Side-chain swaps in a minibinder against a Ferrimonas cysteine-rich secretory protein family protein

The target is a cysteine-rich secretory protein family protein from Ferrimonas, possibly a single domain of it.

Target sequence: MTTWLMLAMLAGEVPLECGLHPKARELAVAIIQDSQQQRLRLRCDGMLAVVAQRKAREMAQRGSVSHIGGGGANSRVVAAGYPLDKRYGIGIANQIEAVAGGIADVDEIWDAFKDSPGHRAHLLGEHPVYLQQDEIAVGYHHDWETPHVDYWVVYVARREDGNQQPVVLISKE

Starting binder: DDDGGAAGAERRRLAKLQKLLRRFRKHRKRRLARARRNGEDVEEVAARLARLLEALLDDWPNAFQD

A model of the two together, with the target as the first chain:
Amino acid sequence: MTTWLMLAMLAGEVPLECGLHPKARELAVAIIQDSQQQRLRLRCDGMLAVVAQRKAREMAQRGSVSHIGGGGANSRVVAAGYPLDKRYGIGIANQIEAVAGGIADVDEIWDAFKDSPGHRAHLLGEHPVYLQQDEIAVGYHHDWETPHVDYWVVYVARREDGNQQPVVLISKE
Amino acid sequence: DDDGGAAGAERRRLAKLQKLLRRFRKHRKRRLARARRNGEDVEEVAARLARLLEALLDDWPNAFQD
């Protein structure tokens, strides 16, 4: 973890790579810094941030919280240019996206995600596959003219590149 | 049936919906007051807000979709 990134996060200067909306960046930080986060390293990714923000807006436009739209979540980030690890499924597969609606407060939405076993396991890395995911971004959209009013998208994923490092906690052994 | 299992999770989801409905009620009050001030069609604004509430209740089971 670089000294600059740590100092920027402590100073409240969260990179846009974590989310294009201020509240999205706050949720990203909450997930990264959670004391129960099993990943040793979790960094923000700007491509995921763009897709997450786009998805949040599209859910608001449809008035529904759903993983559906432009294929499944895995295919959606690949279509946008994110080099998703080739071990991930295609088509309608989702191994990377958590969605929610109806909650405006960042601490409350984070608590709600942790109260959902599937979301918790994904976002805190409580499974060997999830633990290897080392990139995150969040999207957030607010519109009172939509049913859920507040829409959240979290991506946690792993890119396919030659110098990816294992993000596996030794204590899991 | 009030434990941390499926029944507890359902109760917590209901509490979150109730909180959103309280926010919606406050928004509805402000929005209708604004419509009156601006000379908007208050009956049409009220009808639109009612349709949003119906859509919310229909889609709420999906609010924390895995």

Every complex described here is a computed model, and every binding outcome is a prediction drawn from such models, not a measurement.

The first variant puts F24L into the starting design. Binder Phe24, in helix 1, only grazes target Trp144. Predicted binding is far weaker, and the model cannot place the binder reliably. So light a contact does not explain so large a drop. The starting design remains the current lead.

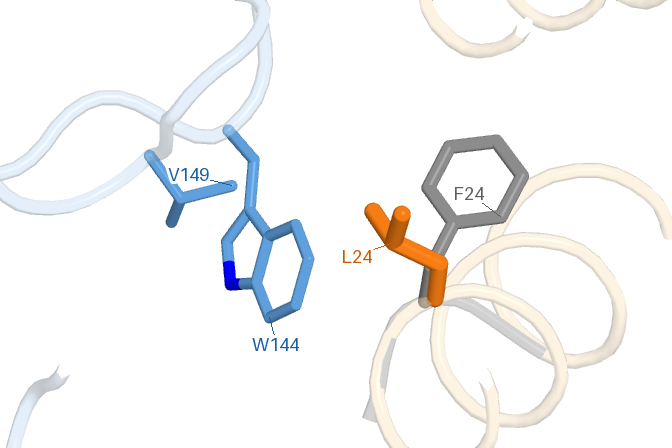
F24L is overlaid on the earlier pose near target Trp144 and Val149, with the old side chain gray, the new one orange and target residues blue. Each close-up shows one of several predicted models, with close polar atoms joined by dashes; the description keeps to bonds found in a majority of the models.

R48N changes binder Arg48 in helix 2, which forms a salt bridge with target Glu145. Computed binding goes down sharply, leaving no dependable binding mode. Asparagine is short and neutral, so it probably lacks both the reach and the charge that suit this glutamate.

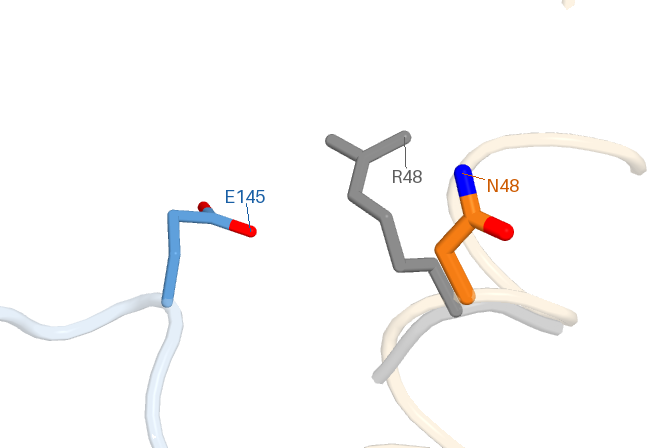
R48N is overlaid on the earlier pose beside target Glu145.

D59F replaces binder Asp59 in helix 2, which lies against target Ser64 and His148 and hydrogen bonds to both, as well as to the Val65 backbone. The modelled interaction gets much weaker, and the binder's position becomes uncertain. Phenylalanine cannot make those hydrogen bonds, and its ring is likely too bulky for this polar spot.

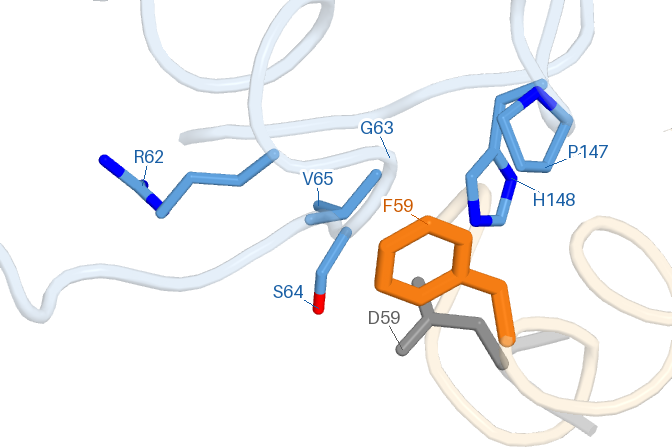
D59F is overlaid on the earlier pose near target Ser64, Val65 and His148.

H27M alters binder His27, which rests against target Trp144 from helix 1. This variant is predicted to bind far more weakly. No trustworthy complex emerges, but a flexible methionine may be a poor substitute for a flat ring beside the tryptophan.

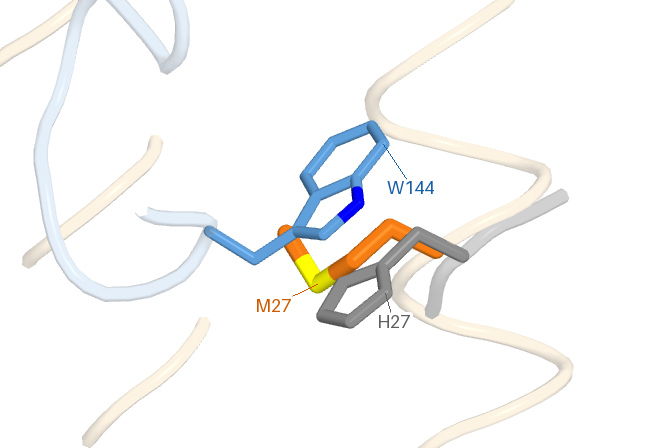
H27M is overlaid on the earlier pose next to target Trp144.

K19H+L52K edits both binder helices. Lys19 in helix 1 has a salt bridge to target Glu108, and Leu52 in helix 2 sits against target Glu145 and Thr146. The modelled interface deteriorates badly, with no clear placement for the binder. Mostly neutral histidine would weaken the charge pair, while lysine puts a charge where a nonpolar side chain fits. Either swap or both could be responsible.

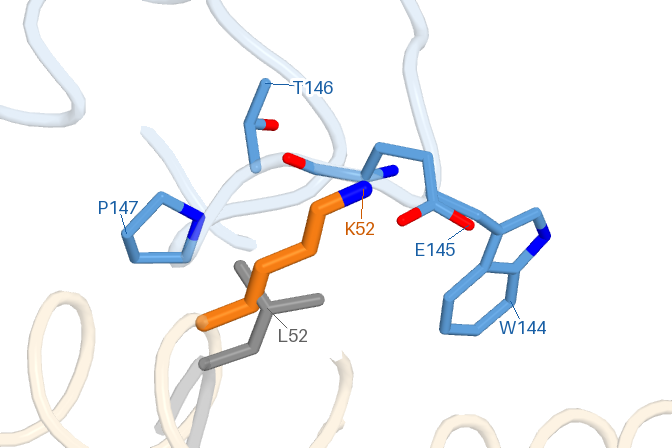
L52K is overlaid on the earlier pose along target Trp144 to Pro147.

R12H+L52V shortens the same leucine and changes binder Arg12 in helix 1, which lies along target Asp115 and forms a salt bridge with it. Computed binding goes down steeply. His12 merely brushes Asp115, while Val52 still meets Glu145 and Thr146, and binder Asp66 adds a backbone hydrogen bond to target His119. The lost salt bridge is a plausible cause, though neither swap is tested alone.

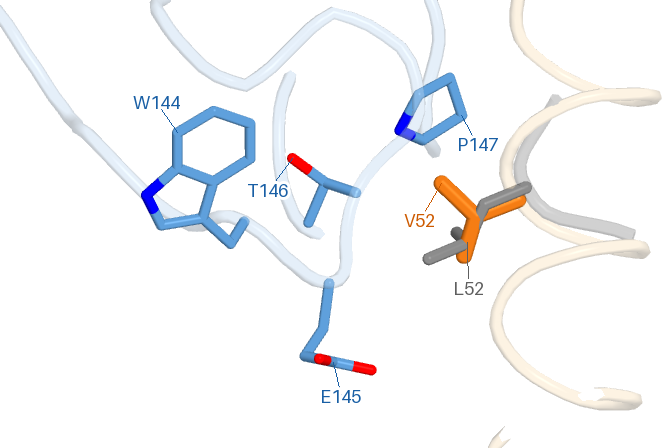
L52V is shown with target Trp144, Glu145, Thr146 and Pro147.

L52R changes only binder Leu52, the residue against target Glu145 and Thr146. Predicted binding is much weaker, and the model settles on no convincing arrangement. A nearby glutamate might seem to invite arginine, but this position appears to prefer compact nonpolar packing, perhaps because binder Arg48 already pairs with that charge.

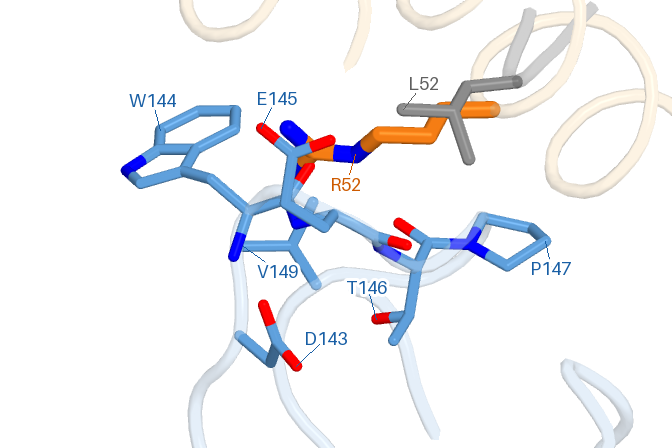
L52R is overlaid on the earlier pose near target Glu145, Thr146 and Pro147.

N62W enlarges binder Asn62, which sits late in helix 2 in faint contact with target Ser64 and Val65. The modelled interaction gets far weaker, and the new contacts cannot be read reliably. A light contact need not mean spare room, and the indole may crowd this target loop.

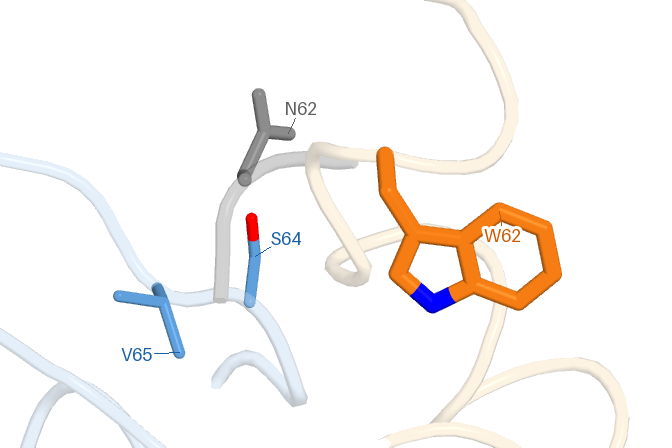
N62W is overlaid on the earlier pose beside target Ser64 and Val65.

K19Y puts an aromatic ring in place of binder Lys19, the salt-bridge partner of target Glu108. The modelled interface deteriorates greatly. Tyr19 leans on target Ile103, and binder Arg23 gains a hydrogen bond to the backbone of target Gly102. However, the Glu108 bridge is gone, binder Arg12 loses its packing and salt bridge with target Asp115, and binder Lys16 leaves target Ala112. This suggests that Lys19 helps hold helix 1 in position.

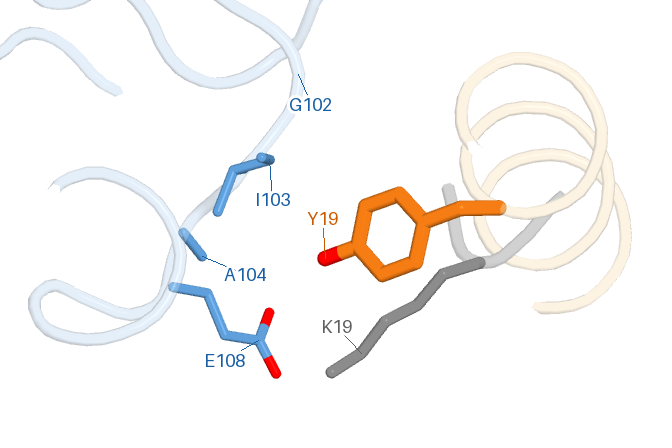
K19Y is shown with target Gly102, Ile103, Ala104 and Glu108.

R23E reverses the charge of binder Arg23 in helix 1, which lies against target Trp144 and pairs with target Asp150. The variant is predicted to bind much more weakly. Glu23 hardly reaches Trp144 and makes no salt bridge, and binder Asp66 loses its hydrogen bonds to target Ser116 and His119. Repulsion from Asp150 probably adds to the cost of the lost packing.

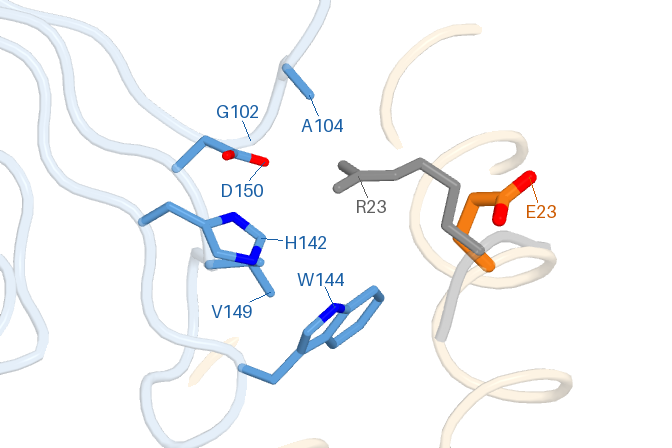
R23E is shown near target His142, Trp144 and Asp150.

F24L+R25E combines neighboring swaps in helix 1. Binder Phe24 skims target Trp144, while binder Arg25 has no lasting contact with the target. Computed binding goes up, and this variant becomes the current lead. Leu24 now nestles against Trp144, and Glu25 still has no stable target partner. Since F24L alone does so poorly, R25E makes the difference when Leu24 is present, although its effect alone is unknown. The contacts do not show why; it may ease repulsion within a very positively charged helix.

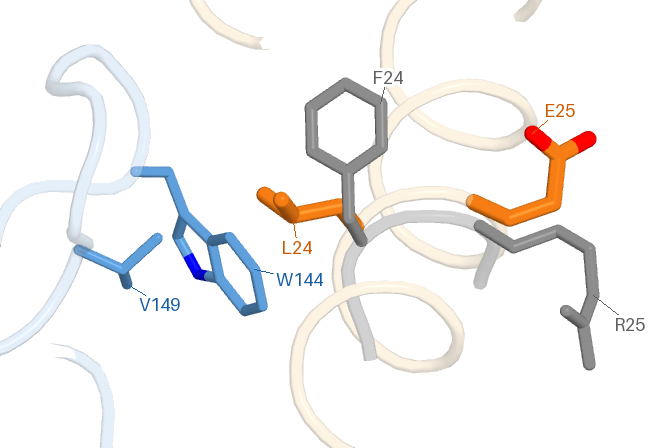
F24L+R25E is shown with target Trp144 and Val149.

On this new lead, L52W enlarges binder Leu52, which here touches target Glu145, Thr146 and Pro147. Predicted binding is weaker, so the swap is dropped. Trp52 meets the same residues, so the extra bulk finds no new partner and may fit the loop less comfortably.

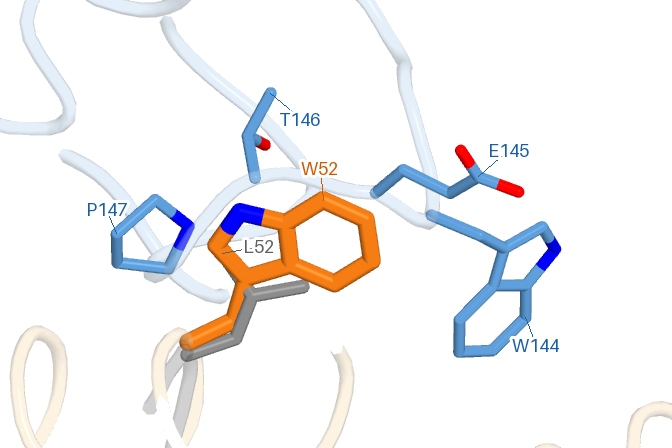
L52W is shown along target Trp144 to Pro147.

H27M comes up again, now alongside Leu24 and Glu25, with binder His27 still resting on target Trp144. The modelled interaction gets far weaker, with no credible docking geometry. The same result in both backgrounds supports the idea that this position favors a ring.

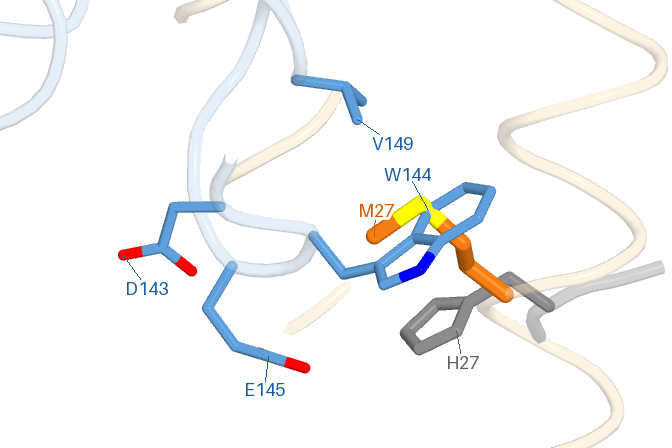
H27M is overlaid on the earlier pose near target Asp143, Trp144, Glu145 and Val149.

A9I changes binder Ala9, early in helix 1, which makes no consistent contact with the target. The modelled interface improves, and A9I joins F24L+R25E in the current lead. Ile9 reaches target Pro117, and binder Arg13 gains a hydrogen bond to target Ser116. The larger nonpolar side chain likely fills a gap against the proline ring and steadies this end of the helix.

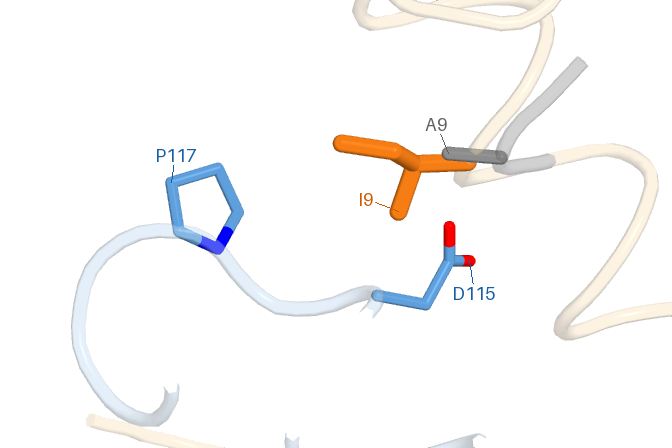
A9I is shown with target Asp115 and Pro117.

H27W gives a larger ring to binder position 27, where histidine contacts target Trp144. Computed binding is about unchanged, so the current lead keeps His27. Trp27 touches both Trp144 and Glu145, binder Leu24 reaches target Val149, and binder Arg31 forms a salt bridge with Glu145. Keeping an aromatic ring seems to preserve what methionine loses, but the added contacts bring no clear predicted gain.

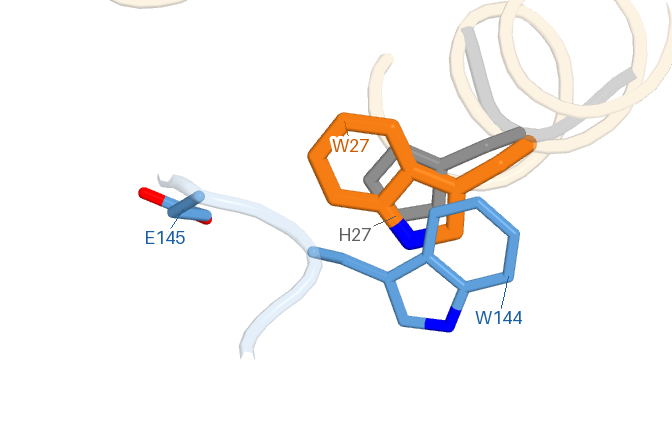
H27W is shown beside target Trp144 and Glu145.

R23M+D59L makes charged binder residues nonpolar. Arg23 engages target Trp144 and Asp150, and Asp59 hydrogen bonds to target Ser64, His148 and the Val65 backbone. Predicted binding is far weaker, and the binder has no well-defined placement. Neither new side chain can keep those polar interactions, which fits the earlier losses at both positions, though their shares cannot be separated here.

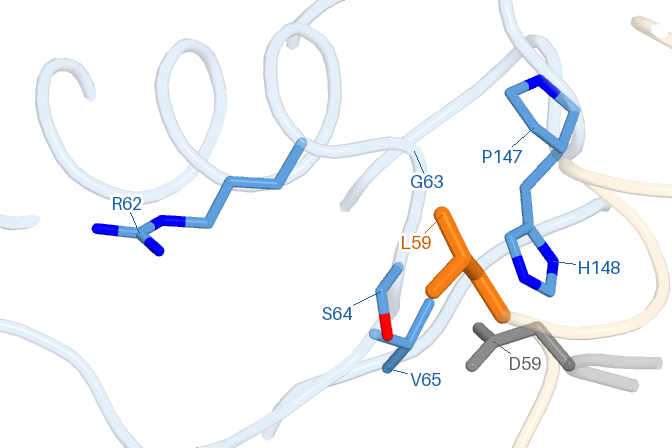
D59L is overlaid on the earlier pose near target Ser64, Val65 and His148.

The best design overall carries A9I+F24L+R25E. Its interface is modelled with confidence, and it is predicted to bind much more tightly than the start.

Final binder: DDDGGAAGIERRRLAKLQKLLRRLEKHRKRRLARARRNGEDVEEVAARLARLLEALLDDWPNAFQD

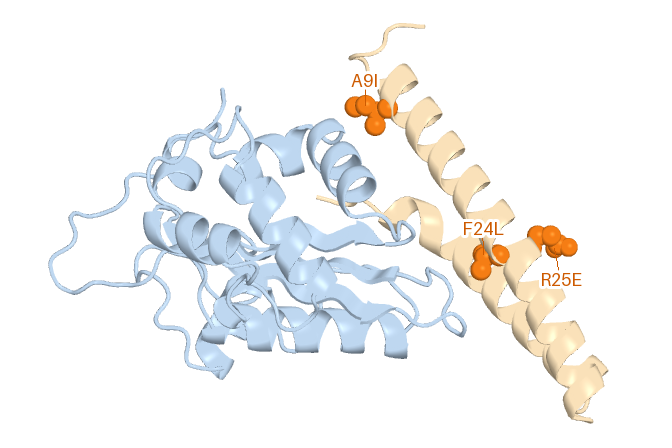
The whole final complex shows the target in pale blue and the binder in pale orange, with the side chains changed by A9I+F24L+R25E as orange spheres.

Against this target, the predictions favor long, positive binder side chains facing the target's acidic residues: Lys19 at Glu108, Arg23 at Asp150, Arg48 at Glu145 and, less certainly, Arg12 at Asp115. They also favor a small hydrogen-bonding residue, binder Asp59, at target Ser64, Val65 and His148.

Around those polar anchors, the models prefer fitted packing from the binder: isoleucine at 9 against target Pro117, a histidine or tryptophan ring at 27 against target Trp144, and leucine at 52 along target Glu145 to Pro147. Leucine at 24 is favored only together with glutamate at 25. They argue against removing or reversing the anchoring charges, and against methionine at 27, a positive charge at 52, or tryptophan's bulk at 52 or 62.